Student: The target is the damage-inducible protein DinB from Desulfovibrionales: MTPTFATQARANAWANELLYAELTKLSPEQFAQPFGVNFGSILGLANHTILADQAWLQRLSGEGQPVTPDTFAAATDFAALRMMREAEDARIVAFADNLDPARLGEVLHYANLKGEPRSEPFALCLAHFFNHQTFHRGQMHALLGVLGFSPPDLDLIFYLAAQRASAS

The starting minibinder is: SAIDEIMELMDEGFRSNNKRAFALIADFMLEAEENGIGPGSELDESDEAEVRKYIAAMREELERLR

Predicted starting complex, target first:
């Protein structure tokens, strides 16, 4: 169990690097195109995942200020979005690498966006953090397919295979 | 419905190329996830009030751009 979250952080960064390499191929119109699914557009999903990561990382680390619409520096173009994603993925890897294993047995106390207090197992909040990324990455991957692109496989098992090939 | 209304405002917000509108949309998505709100949801009074809060904020921001 001990290295699981460190591996997930790296797999997340790897998957985002591959996804965003495909996103460079989109026109601005495709990037912002509404699809009538959960959250409108690939641009919308990308901004949401960065905001959610910042919010959860703040909750999990206890450092910094809560994220709000007034403090979140949303990206309106791909270059800014890619820089923000890369920076956030680096922060996530650093967080996972420095995680005290004793935290996994703790209860996380935080306030939700309505200001209501929540108490949840820390390990489950951390698992949700990565699960949430995977879920929305899957949505963006599917929408790339709808737009006629052929993005690579982003599942964790492909990351593990790539790591084994590199270690050979 | 409130969900239909916020979805239309989200589409308008994306076309506006406005950073604050994008931040409101991203924040609303997290709020909706935390409360189990999605397309086709039946909203109780508390959830509808919350969605209406975001509708008001989005309308104000988009009007400021005109």
């Amino acid at each position: 169990m001990t290295p699981t979250f460190a591996t997930q952080a790296r797999a997340n960064a790897w998957a985002n690097e591959l996804l965003y390499a495909e996103l460079t191929k989109l026109s601005p119109e495709q990037f912002a195109q509404p699809f009538g699914v959960n959250f409108g557009s690939i641009l919308g999903l990308a901004n949401h995942t960065i905001l959610a990561d910042q919010a959860w990382l703040q909750r999990l680390s206890g450092e910094g200020q809560p994220v709000t619409p007034d403090t979140f520096a949303a990206a309106t173009d791909f270059a800014a979005l890619r820089m923000m994603r890369e920076a956030e993925d680096a922060r996530i890897v650093a967080f996972a690498d420095n995680l005290d294993p004793a935290r996994l047995g703790e209860v996380l106390h935080y306030a939700n966006l309505k200001g209501e207090p929540r108490s949840e197992p820390f390990a489950l909040c951390l698992a949700h953090f990565f699960n949430h990324q995977t879920f929305h990455r899957g949505q963006m991957h599917a929408l790339l397919g709808v737009l006629g692109f052929s993005p690579p496989d982003l599942d964790l098992i492909f990351y593990l295979a790539a790591q084994r090939a590199s270690a050979s | 419905s409130a969900i239909d209304e916020i979805m239309e405002l989200m589409d308008e917000g994306f076309r506006s190329n406005n950073k604050r509108a994008f931040a409101l949309i991203a924040d609303f998505m997290l709020e909706a996830e935390e409360n189990g709100i999605g397309p086709g949801s039946e909203l109780d009074e508390s959830d509808e009030a919350e969605v209406r809060k975001y509708i008001a904020a989005m309308r104000e921001e988009l009007e400021r751009l005109r």

Tutor: All structures and binding effects here are model predictions, so experiments might show something different.

Student: The binder's Ala26 sits against the target's Asn47, His48 and Leu51, and its backbone hydrogen-bonds to His48. With Ala26 to Trp, would the binder hold on more firmly?

Tutor: No, less firmly by prediction, so the start remains the incumbent, the best design so far. No reliable bound arrangement emerges, probably because an indole is too large for so close an approach.

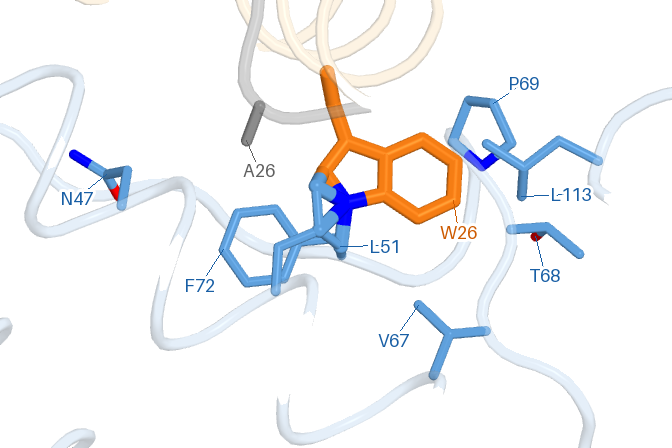
Ala26 to Trp, old side chain gray and new orange, with target residues including Asn47 and Leu51 in blue. Throughout, dashed lines are the polar contacts of just the one model drawn; the text counts only contacts that most of the models share.

Student: Met29 of the binder touches the target's Phe39, Leu45 and His48. Does Met29 to Lys make binding tighter or looser?

Tutor: Far looser, the prediction says, with no trustworthy placement. Burying a charge in this largely hydrophobic patch is likely costly.

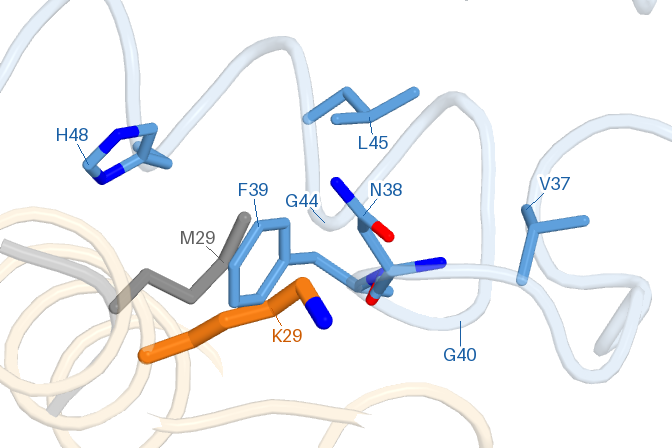
Met29 to Lys, overlaid on the incumbent's pose near target Phe39, Leu45 and His48.

Student: The binder's Phe14 lies on target Ser41, Leu43 and Gly44, and its Glu50 on target Lys114. Does Phe14 to Ile with Glu50 to Tyr gain or lose affinity?

Tutor: It loses predicted affinity, and its contacts are uncertain. Isoleucine may cover that surface less well than a flat ring, but either edit could be responsible.

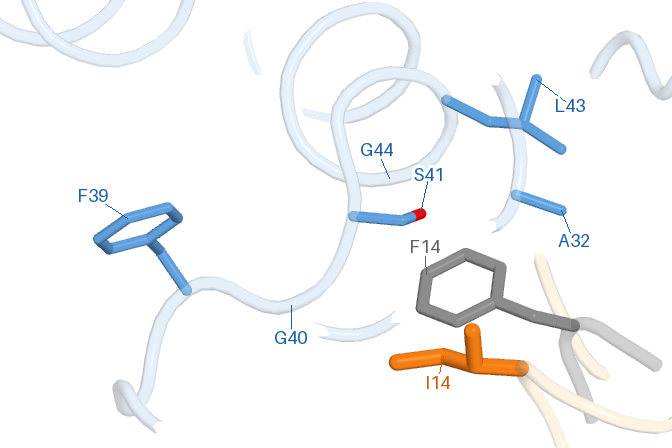
Phe14 to Ile, beside target Ser41, Leu43 and Gly44.

Student: Binder Glu34 forms a salt bridge with the target's Arg59 and a hydrogen bond to its Leu113 backbone. Which way does binding move with Glu34 to Gln, again alongside Glu50 to Tyr?

Tutor: Sharply downward in the model, leaving no dependable complex. Neutral glutamine cannot keep the salt bridge, a plausible cause, though the tyrosine may contribute.

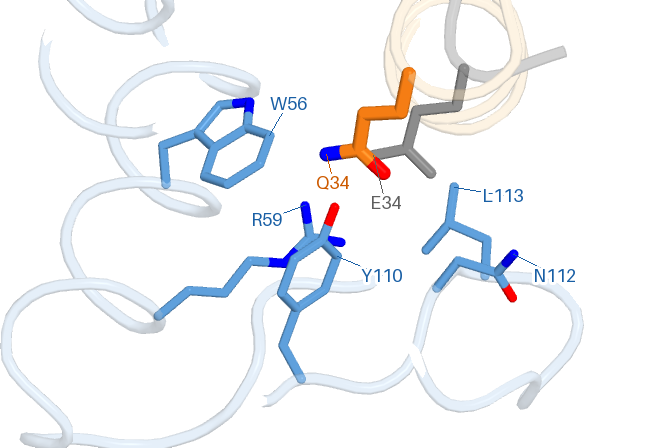
Glu34 to Gln, with target Trp56, Arg59 and Leu113.

Student: Binder Ala23 rests against target Pro69 and Phe72. Does Ala23 to Thr enhance affinity over the incumbent?

Tutor: No, predicted affinity is diminished, and the binding geometry is unresolved. Threonine's branched side chain may crowd the site, and it suits a helix less well.

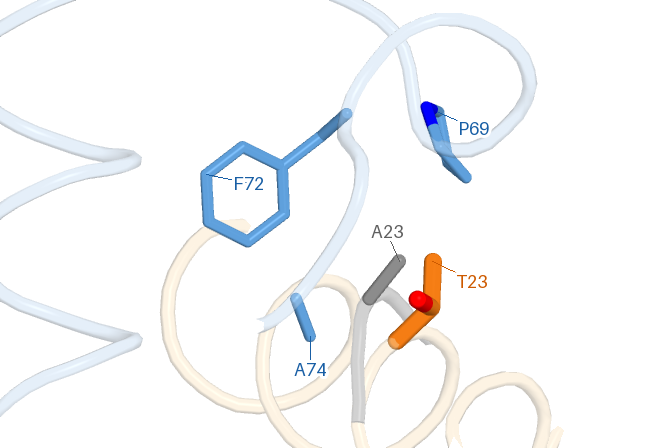
Ala23 to Thr, near target Pro69, Phe72 and Ala74.

Student: In the binder's first helix, Met10 contacts target Phe39. Would Met10 to Lys disrupt binding?

Tutor: Yes, severe disruption is predicted, without a credible pose. As at binder position 29, lysine seems a poor substitute for a nonpolar chain beside that ring.

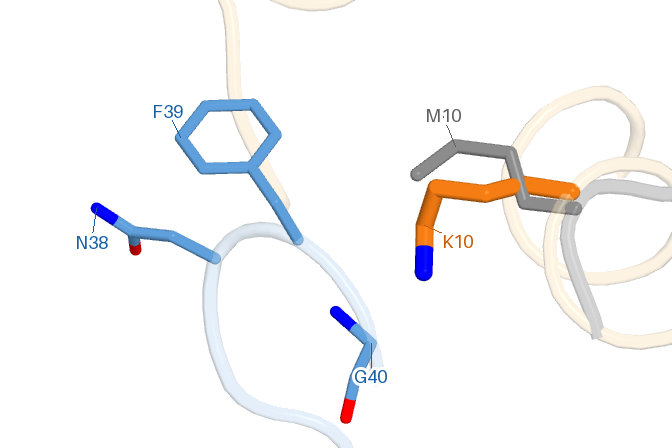
Met10 to Lys, overlaid on the incumbent's pose by target Asn38, Phe39 and Gly40.

Student: Binder Glu33 hydrogen-bonds to target His48, His132 and His136. Would Glu33 to Lys, plus Phe14 to Val over target Leu43, give a firmer hold?

Tutor: No, a much weaker one is expected, and no clear docking remains. Lysine cannot accept hydrogen bonds as glutamate does, and valine covers less than phenylalanine, so both may hurt.

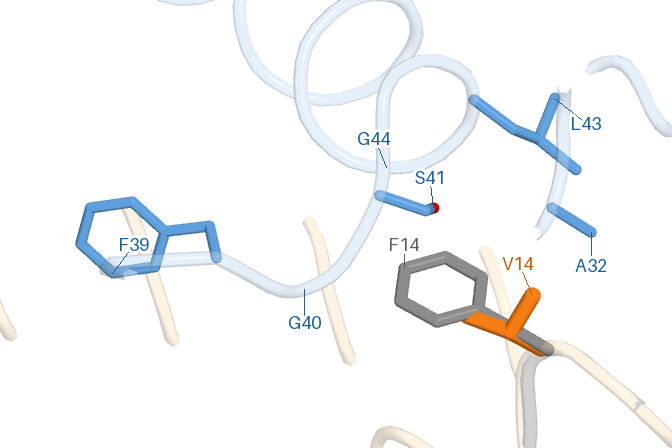
Phe14 to Val, superimposed on the incumbent's pose near target Ser41, Leu43 and Gly44.

Student: Binder Leu24 touches target Pro69. Does Leu24 to Phe, with Glu33 to Asn at those histidines, bind more tightly or loosely?

Tutor: Much more loosely, as modelled, with no reliable contacts to inspect. Shorter, neutral asparagine may fail to span the histidines, but its effect is not separated from the phenylalanine's.

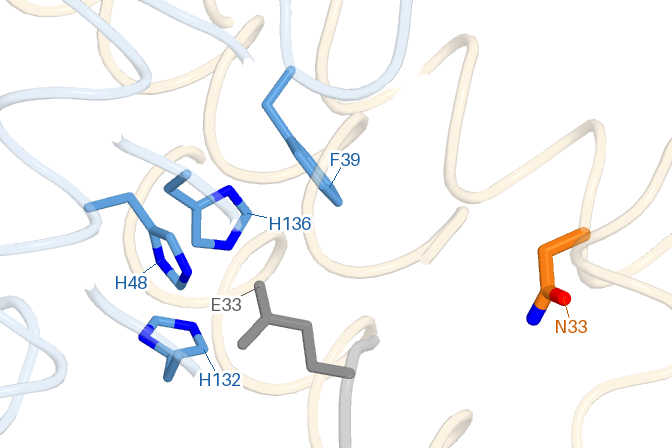
Glu33 to Asn, overlaid on the incumbent's pose among target His48, His132 and His136.

Student: Back beside target Pro69 and Phe72, does the binder lose or gain affinity with Ala23 to Phe?

Tutor: It loses affinity in the prediction, and its placement is doubtful. The neighbors are hydrophobic, but there is probably too little room for a ring.

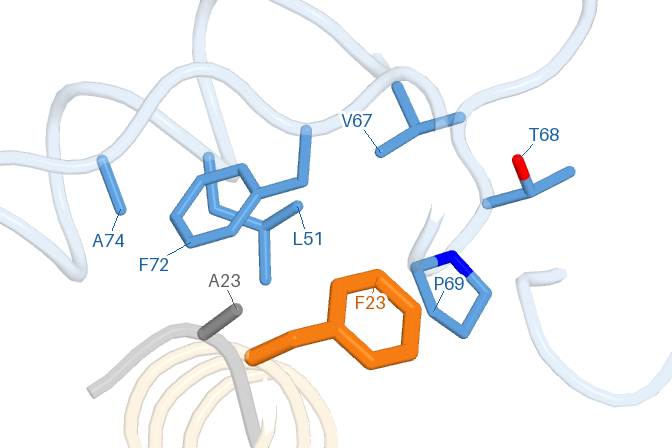
Ala23 to Phe, with target Leu51, Pro69 and Phe72.

Student: And in which direction does Ala23 to Tyr, at that same spot, move binding?

Tutor: Downward, by computation, again without a settled pose. Threonine, phenylalanine and tyrosine all exceed alanine in size, which suggests a space limit.

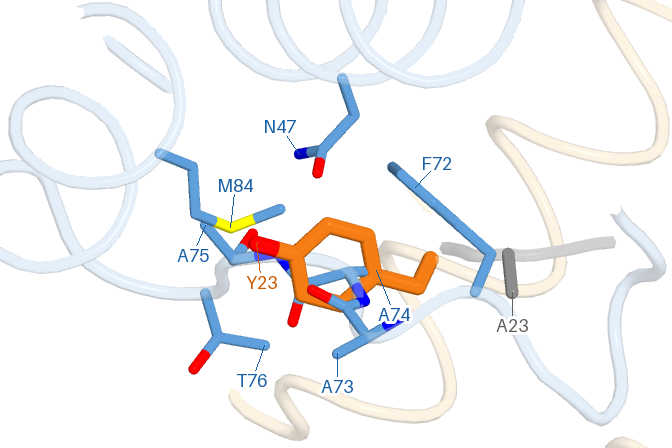
Ala23 to Tyr, superimposed on the incumbent's pose near target Phe72, Ala74 and Thr76.

Student: Binder Glu31 lies against target Leu113 and Lys114. Does Glu31 to Phe show enhanced affinity?

Tutor: Yes, predicted affinity is enhanced, and this design becomes the incumbent. Phe31 touches target Lys114 but not Leu113, and binder Asp11 loses target Pro34. The ring may suit lysine's hydrocarbon stem, though the contacts alone do not explain the gain.

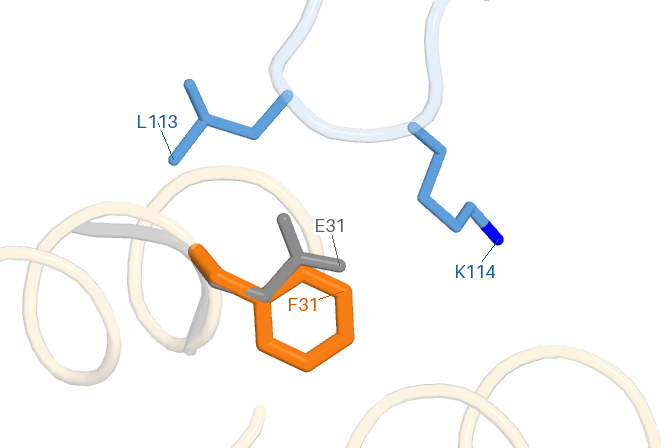
Glu31 to Phe, beside target Leu113 and Lys114.

Student: Asp47, in the binder's third helix, makes a salt bridge with target Lys114. Would Asp47 to Trp disrupt binding?

Tutor: Yes, badly, according to the model, which finds no convincing complex. Losing the charge partner for the lysine's tip, adding bulk, or both could explain it.

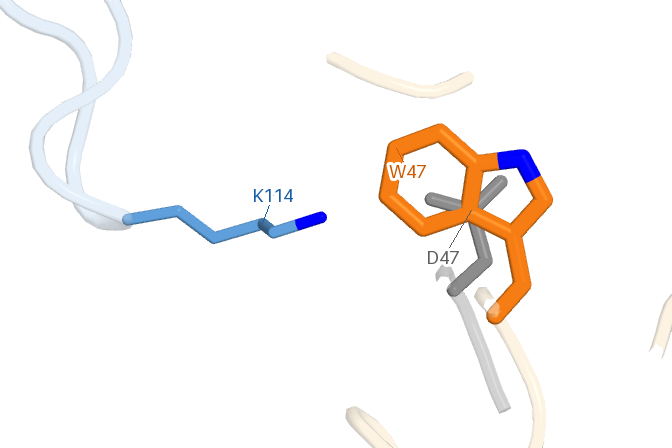
Asp47 to Trp, next to target Lys114.

Student: Binder Arg15 only grazes target Pro34, while binder Asp27 contacts target Pro69. Would Arg15 to Lys with Asp27 to Ser hold more firmly?

Tutor: Yes, more firmly by prediction, and both edits enter the incumbent. Ser27 keeps the Pro69 contact, while Lys15 has no steady partner. Binder Met29 gains target Asn38 as binder Pro39 loses it, and Phe31 reaches target Leu113. This design alone cannot apportion the credit.

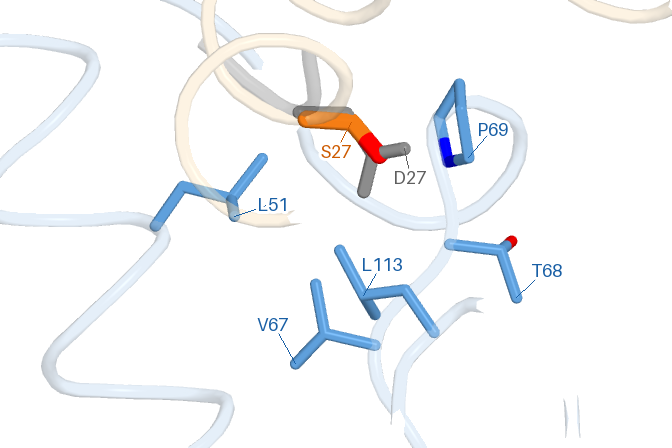
Asp27 to Ser, near target Leu51, Pro69 and Leu113.

Student: With binder Ser27 on target Pro69, does the lone reversal, Ser27 to Asp, tighten or loosen binding?

Tutor: It greatly loosens modelled binding, so serine stays. Aspartate still touches Pro69, but binder Met29 and Phe31 lose target Asn38 and Leu113, respectively. A negative charge probably sits poorly in these mostly nonpolar surroundings.

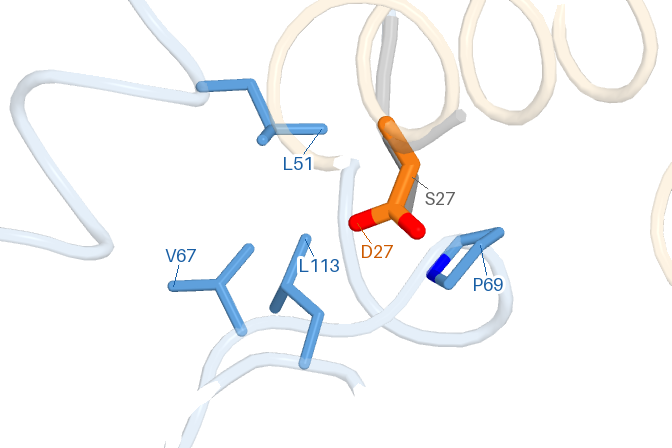
Ser27 to Asp, with target Leu51, Val67, Pro69 and Leu113.

Student: Binder Lys15 has no lasting target contact. Does the other reversal, Lys15 to Arg, gain or lose affinity?

Tutor: Neither, as predicted binding is about the same, and the incumbent keeps lysine. Arginine finds no steady partner either, which points to Ser27 as the source of the paired gain.

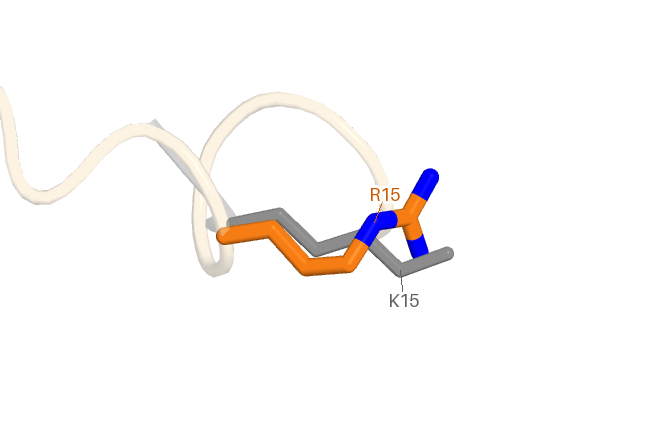
Lys15 to Arg, with no target residue near enough to draw.

Student: Which way does binding go with Glu34 to His, where the binder engages target Arg59 and the Leu113 backbone?

Tutor: Steeply downward in the prediction, with no dependable pose. This single edit shows that the position matters, likely because histidine, like glutamine, offers the arginine no negative charge.

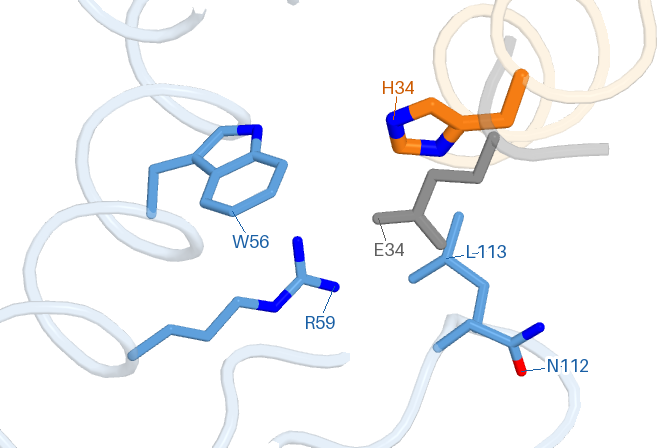
Glu34 to His, near target Trp56, Arg59 and Leu113.

Student: Binder Phe22 now rests on target Leu43 and Thr76. Does Phe22 to Leu enhance affinity?

Tutor: Yes, computed affinity is enhanced, making this the incumbent. Leucine keeps both contacts. The binder's Met7, Asp11 and Phe14 pick up target Val37, Pro34 and Ala32, respectively, while its Met29 loses target Asn38. The smaller side chain may let the first helix settle closer.

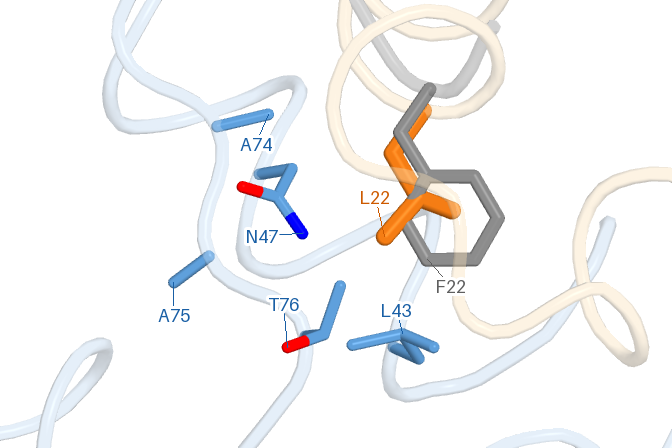
Phe22 to Leu, beside target Leu43, Asn47 and Thr76.

Student: Binder Arg20 has a salt bridge to the target's Asp70 and a hydrogen bond to its Pro69 backbone. Would Arg20 to Trp disrupt binding?

Tutor: Yes, predicted binding weakens, so arginine stays. Tryptophan only brushes Asp70, and binder Lys19 and Ala23 lose target Thr76 and Phe72, respectively. Arginine's polar links probably pin down this end of the second helix.

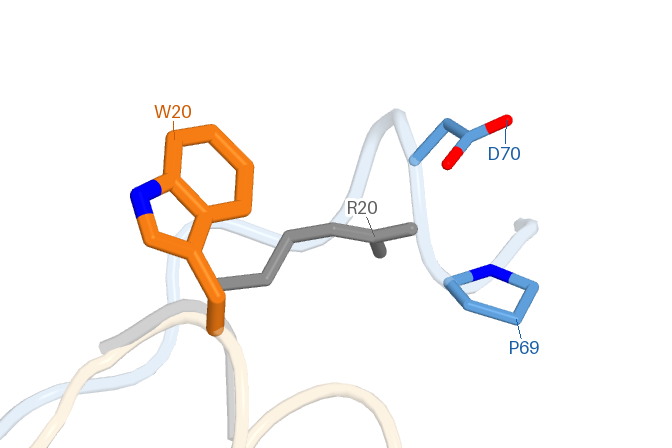
Arg20 to Trp, by target Pro69 and Asp70.

Student: Binder Leu30 nestles among target Leu51, Ala52 and Leu113, and binder Glu34 meets target Arg59, Asn112 and Leu113. Would Leu30 to Gln with Glu34 to Trp grip more firmly?

Tutor: No, far less firmly in the model, and the bound arrangement is unclear. Losing the salt bridge may be enough, though a polar amide in a hydrophobic patch could add to the cost.

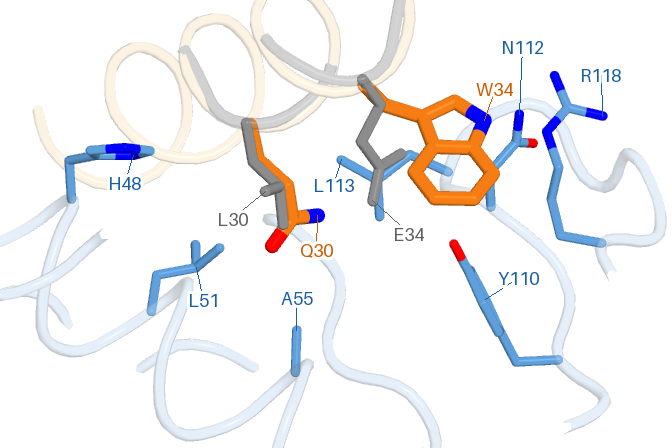
Leu30 to Gln and Glu34 to Trp, overlaid on the incumbent's pose near target Leu51, Asn112 and Leu113.

Student: Which design ranks best overall?

Tutor: The one carrying Arg15 to Lys, Phe22 to Leu, Asp27 to Ser and Glu31 to Phe. It is predicted to bind far better than the start, with a confidently modelled interface. Its sequence is: SAIDEIMELMDEGFKSNNKRALALIASFMLFAEENGIGPGSELDESDEAEVRKYIAAMREELERLR

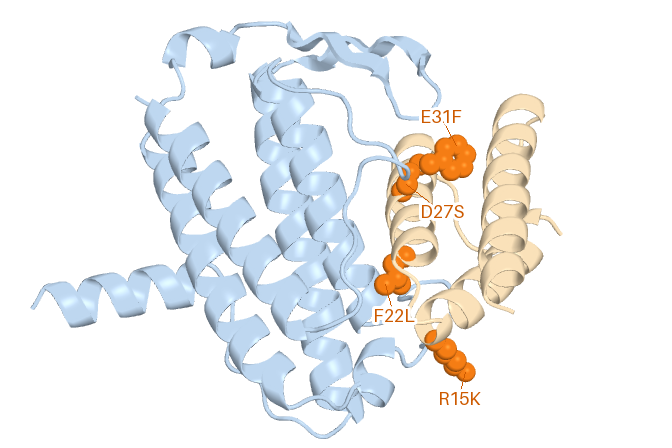
The final complex, target pale blue and binder pale orange, with side chains that differ from the start as orange spheres.

Student: What does this target want from a binder?

Tutor: The predictions favor an interface carried by the binder's second helix and anchored by charged side chains: Arg20 for target Asp70, and Glu34 for target Arg59. Glu33 at the target's histidines and Leu30 in the hydrophobic patch also look worth keeping, though they change only in paired edits. From the binder's third helix, Asp47 supplies a negative partner for target Lys114.

Between the anchors, the predictions favor small binder residues where the chains come close, with alanine at 23 and 26 and neutral serine at 27. Nonpolar contacts do best with methionine at 10 and 29, leucine at 22, phenylalanine at 31 and, less certainly, phenylalanine at 14. Position 15 accepts lysine or arginine. The changes to avoid are bulk at 23 or 26, lysine at 10 or 29, aspartate at 27, and the loss of any of the salt bridges.